Client: My target is an arrestin-like N-terminal domain-containing protein from Planctomycetia: MQFDPLISIRLDLADREYQSGDILECEYQIDAVESEEMHAVEAAVLWYTSGKGDEDQGIHYYQRETRKSRHLDQPDLRVLTHFTTTLPNSPFSYEGTNLKIQWCVRVRILIQRDGPNLREYIHDQGFQLHRLPLLQS

My starting nanobody is: QVQLQESGGGLVQPGGSLRLSCAASGTITDDNMFGWYRQAPGKERELVASILPGNETDYAESVEGRFTISRDNVKNTLYLQMNSLKPEDTAMYYCRDINILSWGQGTQVTVSS

Here is the predicted structure of the unmutated complex.
């Protein structure tokens, strides 16, 4: 019996409210999957638009680890992994009627189980990116 | 940033070849990440191949050695060369920027004798 992989993402700020120039710290790990089933794991900090018109996106941060399928002593891609990135000055999170700009940390994994097929699983952890105000409390 | 349109599907006999194309409306660079996916009736959509920064590639074991993903940044086109086609390759094929979670219409590939 196979369970869907469990992707856990934790950001350093509990309210997930960031300002431009902040350092975002992220931890992630994968569960409910065997180490040898993991083909790849990728983490990204990205933004995307939704609403009327064409979808758009930008990748601010990206990392990837893979297994070489022919070696049994490959690293375990499921382990708790940490990264940091300094958040940019644009674009900012936006919730409009006709346009939304949304930021997330996305973890994407590729799994091979029970045969030759490759499955993709994705989990997003959203956060807000705000312009740095002139007067900080 | 990029709209993608699939083409090149069709009916082919086992052992035949097809080349799928994925035309981009915007500029493609080596930093973009793309994938070809497929979905047969009654099955979940699965990743067939991906091309990543530095032209690193992934292939499903079911297609490795038979399919080749590539991109042409001058023509802003992503390709999937499919050789030695089998009936089990029959599916609707989709291309996607890996970081955009929306799907196009796809292009049908049918492998039958």

Consultant: Every structure and outcome here is a computed prediction, with no binding measurements behind it.

Client: Numbering each chain sequentially, does the binder mutation p.Asp58Phe improve binding?

Consultant: No, predicted binding is worse. Binder Asp58, in CDR2, forms a salt bridge with target Arg64 and a hydrogen bond with target His39. Phenylalanine can make neither, a plausible cause, though this candidate has no reliable pose.

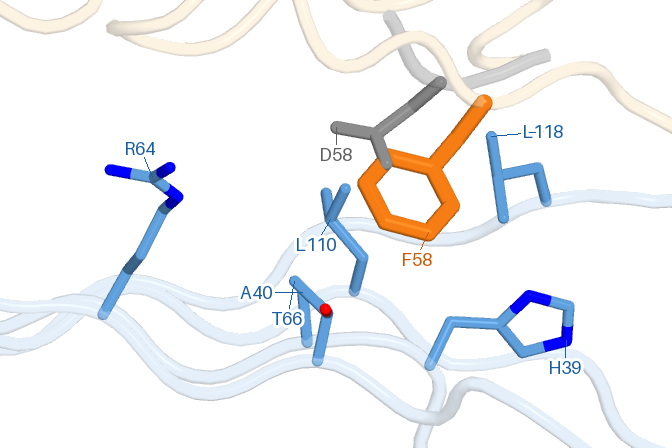
The p.Asp58Phe site, with the old side chain gray, the new one orange and target residues, including His39 and Arg64, blue. Throughout, dashed lines are the polar contacts of just the one model drawn; some don't hold up in repeat predictions, and the text doesn't count them.

Client: If we swap in p.Leu52Tyr + p.Ile98Glu, does the binder hold on any differently?

Consultant: Yes, its modelled hold weakens. In CDR2, Tyr52 keeps leucine's contact with target Arg64 and adds target Glu42. In CDR3, Glu98 forms a salt bridge with target Arg108, which isoleucine rested against, but approaches target Glu120. That repulsion may hurt, as may lost contacts at the binder's N-terminus.

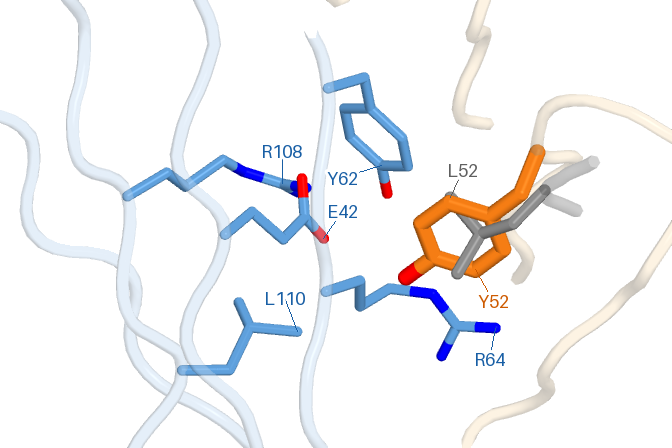
The p.Leu52Tyr site with target Glu42, Arg64 and Arg108.

Client: Any binding penalty from p.Glu56Thr + p.Asn99Asp?

Consultant: Yes, a large predicted penalty. Binder Glu56, in CDR2, pairs with target Arg64, while binder Asn99, in CDR3, lies against target Leu46. Removing a salt bridge or placing charge beside leucine could each be costly, but the new arrangement is too uncertain to tell.

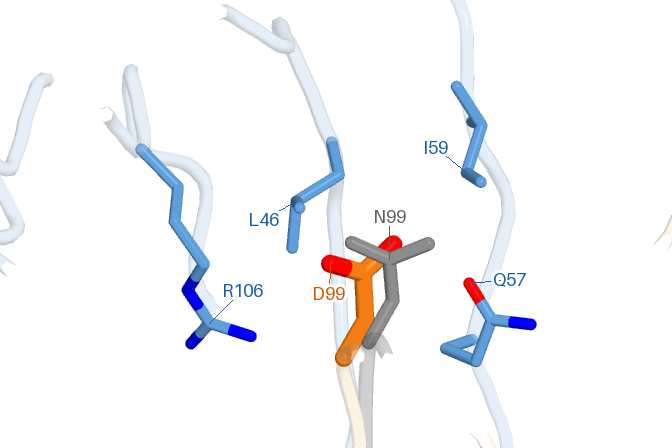
The p.Asn99Asp mutation laid onto the incumbent's pose, with target Leu46 and Ile59.

Client: I need something at least as good as the incumbent. Does p.Asp58Gln + p.Asn99Asp clear that bar?

Consultant: No, it is predicted to fall far short. Glutamine removes the charge that pairs with target Arg64, and aspartate again replaces a neutral neighbor of target Leu46. Without a dependable pose, both remain suspects.

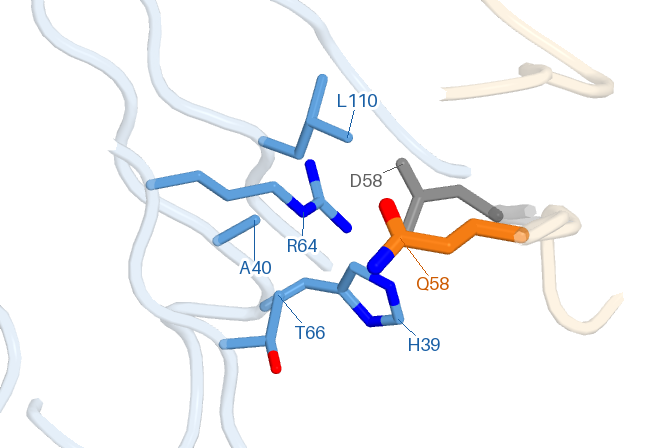
The p.Asp58Gln mutation laid onto the incumbent's pose, with target His39 and Arg64.

Client: Does p.Asp58Tyr make it bind better?

Consultant: No, computed binding is far worse, and the binder's placement is uncertain. Tyrosine can form hydrogen bonds, but the site between target His39 and Arg64 seems to prefer a small, negative side chain.

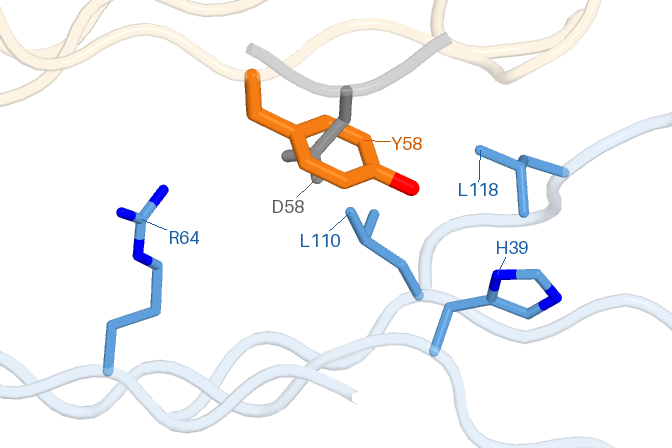
The p.Asp58Tyr site with target His39, Arg64 and Leu110.

Client: Does p.Pro53Phe + p.Asn99Glu change the hold?

Consultant: Yes, the predicted hold is much weaker. Binder Pro53, in CDR2, rests against target Tyr62, where phenylalanine might crowd. Glutamate would bring charge near target Leu46. No trustworthy pose emerges, and each acid at binder position 99 comes with another mutation, so blame stays unassigned.

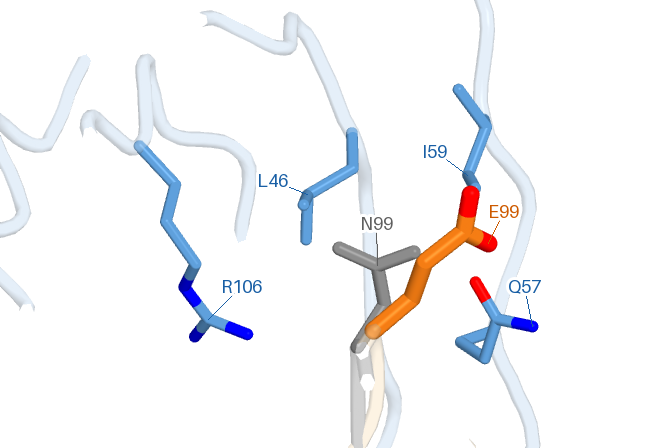
The p.Asn99Glu mutation laid onto the incumbent's pose, with target Leu46 and Ile59.

Client: Is there a penalty for p.Ile98Leu?

Consultant: None; it is a predicted gain and becomes the incumbent. Binder residue 98 trades packing against target Arg108 for a backbone hydrogen bond to target Arg106. Binder Leu52, Asn99 and Ile100 gain contacts with target Glu42, Gln57 and Tyr48, respectively, although the binder's N-terminus loses some. Glutamate at 98 makes that backbone bond too, so leucine's advantage may lie in letting CDR3 settle without adding charge.

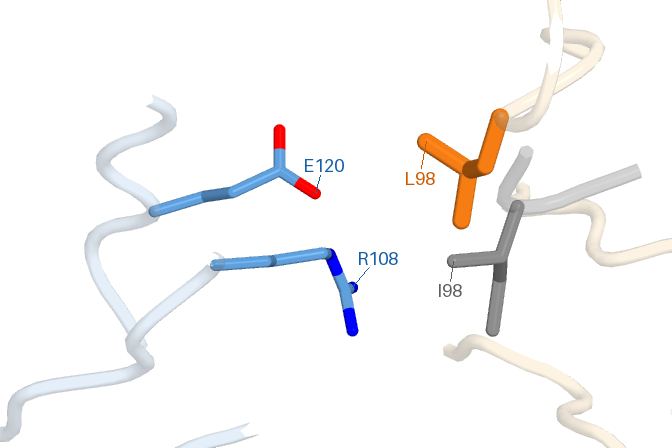
The p.Ile98Leu site with target Arg108 and Glu120.

Client: Does p.Leu52Tyr + p.Tyr59Phe measure up to this incumbent?

Consultant: No, it falls short in the prediction. Binder Tyr52 adds hydrogen bonds to target Glu42 and Arg108, but binder Leu47 and Asp58 lose packing against target Leu118 and Leu110. CDR2 residue 59 also loses its faint touch on target Leu118. The polar gains may not repay the lost packing.

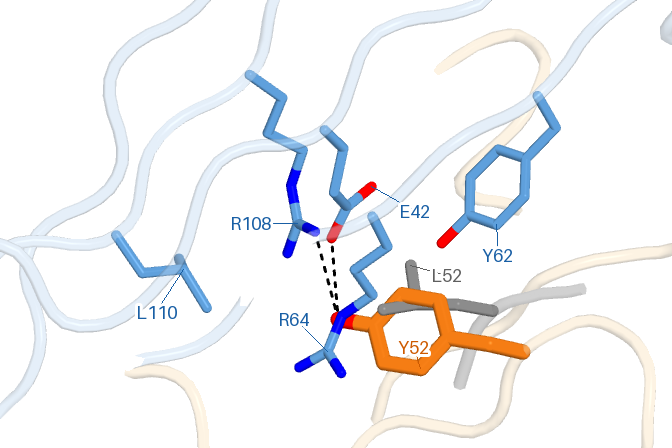
The p.Leu52Tyr site with target Glu42, Arg108 and Leu110.

Client: Does p.Phe34Tyr + p.Asn99Val improve binding?

Consultant: Yes, predicted binding rises, and both mutations carry forward. Binder Val99 keeps asparagine's contact with target Gln57 and backbone bond to target Arg106, and adds target Leu46 and Ile59. A nonpolar side chain plausibly suits that greasy patch. Residue 34, in CDR1, makes no lasting target contact in either form, but could help indirectly.

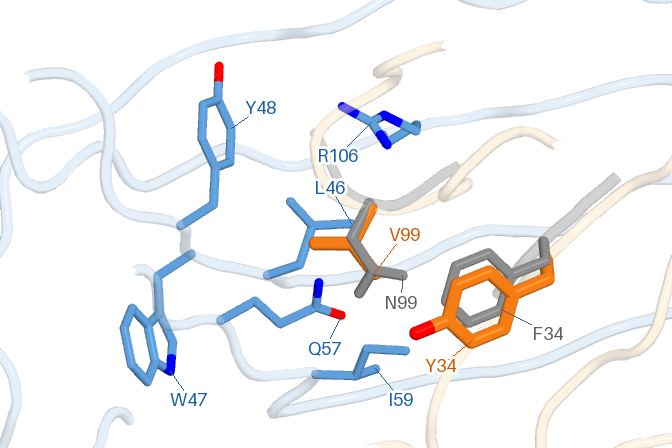
The p.Phe34Tyr + p.Asn99Val sites with target Leu46, Gln57 and Ile59.

Client: With p.Glu56Leu, does it hold on any differently?

Consultant: Not really; the modelled hold is similar, so the incumbent stays. Binder Glu56 now only grazes target Arg64, and leucine packs against it instead, apparently an even trade.

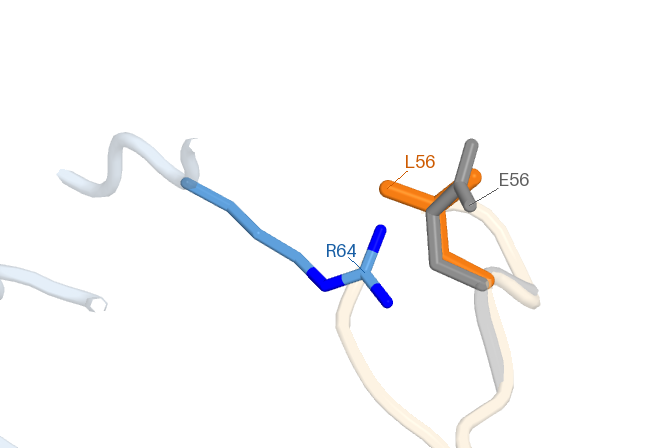
The p.Glu56Leu site with target Arg64.

Client: Any cost to p.Asn32Leu + p.Ile100Thr?

Consultant: None; expected binding improves, making this the incumbent. In CDR1, Leu32 exchanges a hydrogen bond to target Gln57 for packing along target Gln57, Gly58 and Ile59. In CDR3, Thr100 settles against target Tyr48, which isoleucine only brushed. Binder Val99 also reaches that tyrosine, and binder Ser25 bonds to target Glu55. A closer fit may explain the gain, though neither mutation is isolated.

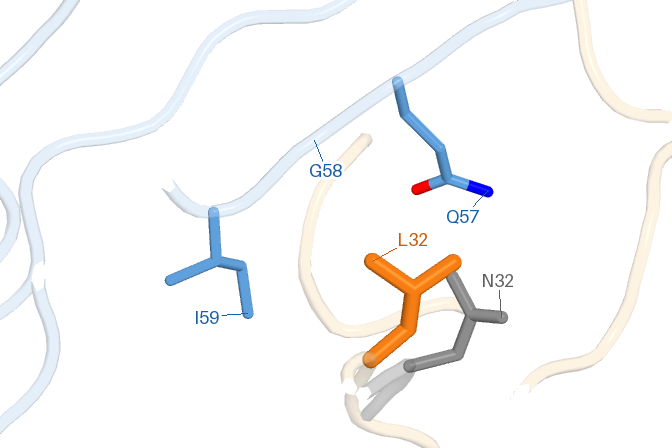
The p.Asn32Leu site with target Gln57, Gly58 and Ile59.

Client: Is p.Gly26Leu + p.Leu32Gly at least as good as that?

Consultant: Yes, it is a predicted match, though not carried forward. Binder Gly32 gives up nearly all of leucine's packing, while Leu26, also in CDR1, trades a backbone bond to target Glu55 for contact with target Gln57. One change may offset the other.

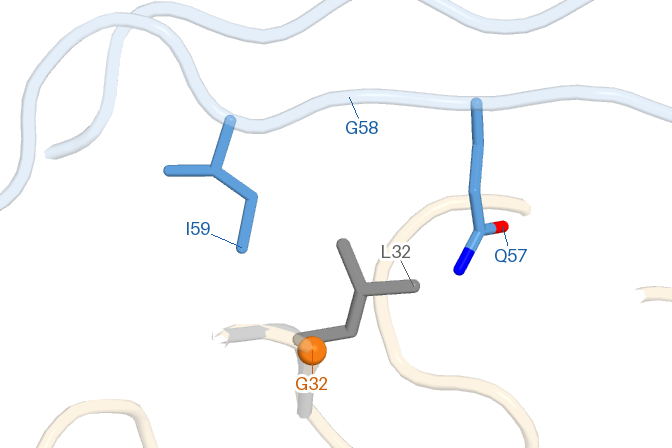
The p.Leu32Gly site with target Gln57, Gly58 and Ile59.

Client: Does p.Pro53Leu strengthen binding?

Consultant: No, computed binding stays about the same. Binder Leu53 keeps target Tyr62 and reaches target Ile59, but binder Leu32 loses target Gly58 and Ile59. The two leucines may compete for one surface.

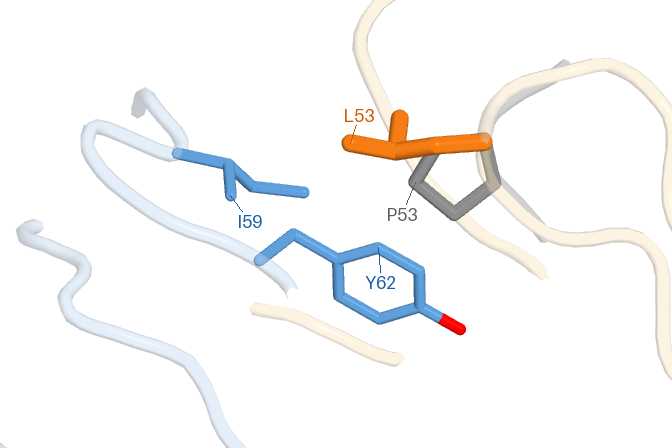
The p.Pro53Leu site with target Ile59 and Tyr62.

Client: If we swap in p.Leu32Arg + p.Ser50Thr, does the grip change?

Consultant: Yes, it is predicted to loosen. Binder Arg32 gains a salt bridge with target Asp56 but leaves target Gly58 and Ile59. In CDR2, Thr50 keeps serine's hydrogen bond to target Arg108, yet binder Leu52 loses target Glu42 and binder Asp58 loses its bond to target His39. The salt bridge seems insufficient compensation.

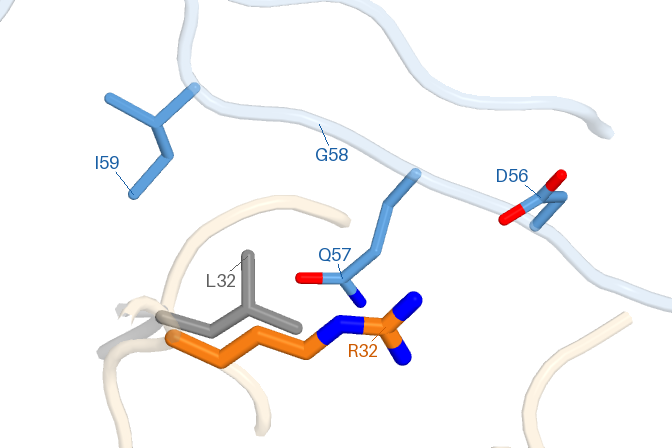
The p.Leu32Arg site with target Asp56, Gln57 and Ile59.

Client: Any penalty from p.Gly26Glu?

Consultant: None predicted, and no bonus either. In place of glycine's backbone bond to target Glu55, binder Glu26 lies against target Glu55 and Asp56 and bonds to the latter's backbone. Repulsion among the acids may cancel the added contact.

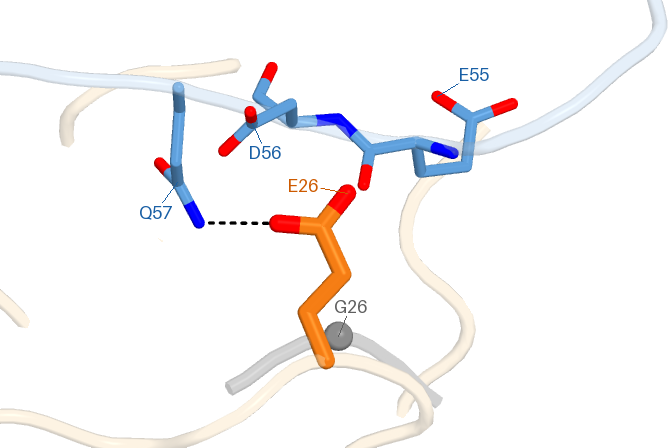
The p.Gly26Glu site with target Glu55, Asp56 and Gln57.

Client: Does p.Leu52Ala clear the incumbent's bar?

Consultant: Yes, it roughly matches the incumbent in the prediction, without replacing it. Binder Ala52 touches target Tyr62 instead of target Glu42 and Arg64, while binder Glu56 packs against that arginine. Bulk appears unnecessary here.

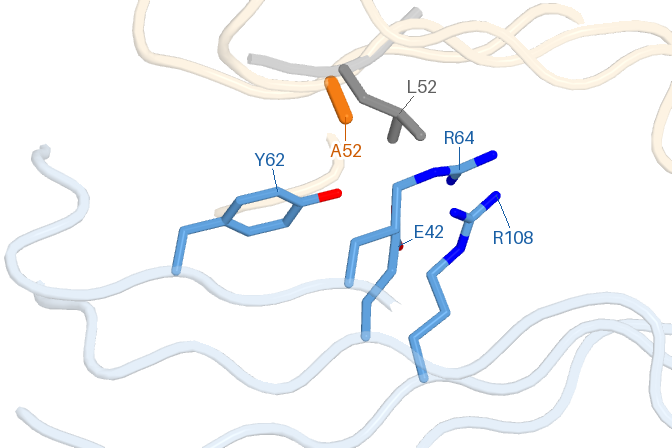
The p.Leu52Ala site with target Glu42, Tyr62 and Arg64.

Client: Does p.Tyr34Phe + p.Asp97Arg make it bind better?

Consultant: No, predicted binding is far worse. In CDR3, Asp97 hydrogen-bonds to target Gln57, whereas arginine only skims target Glu55 and Gln57. Binder residue 34 loses a marginal touch on that glutamine. Despite gains elsewhere, binder Ser25 loses its hydrogen bond and binder Leu32 much of its packing. Charge reversal may unsettle the loops, but the return to phenylalanine could contribute.

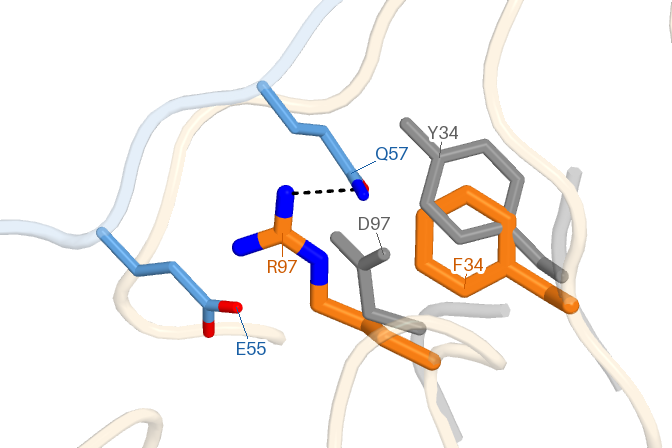
The p.Tyr34Phe + p.Asp97Arg sites with target Glu55 and Gln57.

Client: Which design comes out best?

Consultant: The one carrying p.Asn32Leu + p.Phe34Tyr + p.Ile98Leu + p.Asn99Val + p.Ile100Thr. It is predicted to bind far better than the start, with a confidently modelled interface: QVQLQESGGGLVQPGGSLRLSCAASGTITDDLMYGWYRQAPGKERELVASILPGNETDYAESVEGRFTISRDNVKNTLYLQMNSLKPEDTAMYYCRDLVTLSWGQGTQVTVSS

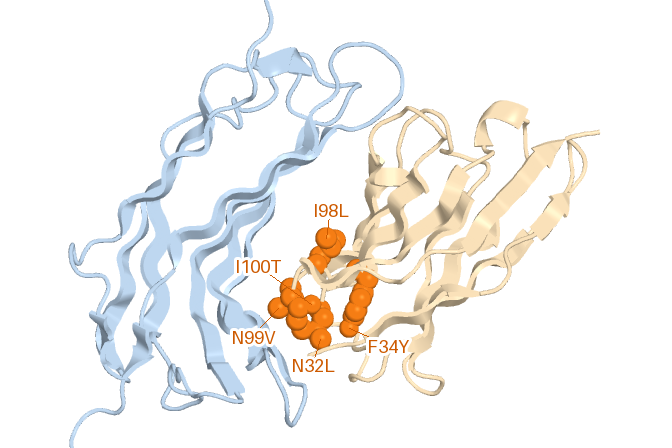
The final complex, with the target pale blue, the binder pale orange and side chains that differ from the start as orange spheres.

Client: What does this target want from a binder?

Consultant: The predictions favor modest, uncharged side chains against target Leu46, Tyr48 and Gln57 through Ile59, supplied here by binder Leu32, Val99 and Thr100. They also favor leucine at binder position 98, whose backbone, like Val99's, bonds to target Arg106.

They favor keeping binder Asp58 against target His39 and Arg64, and probably binder Asp97 against target Gln57. Binder Tyr37 and Arg96 engage target Glu120, binder Leu47 covers target Leu110 and Leu118, and binder Glu61 and Ser62 meet the loop around target Pro116, though no candidate tests these.

On the binder, positions 26, 52, 53 and 56 tolerate some change without predicted gain. The predictions disfavor aromatics at 58. Less certainly, since these appear only in paired mutations, they also disfavor acids at 98 or 99, tyrosine at 52, and arginine at 32 or 97.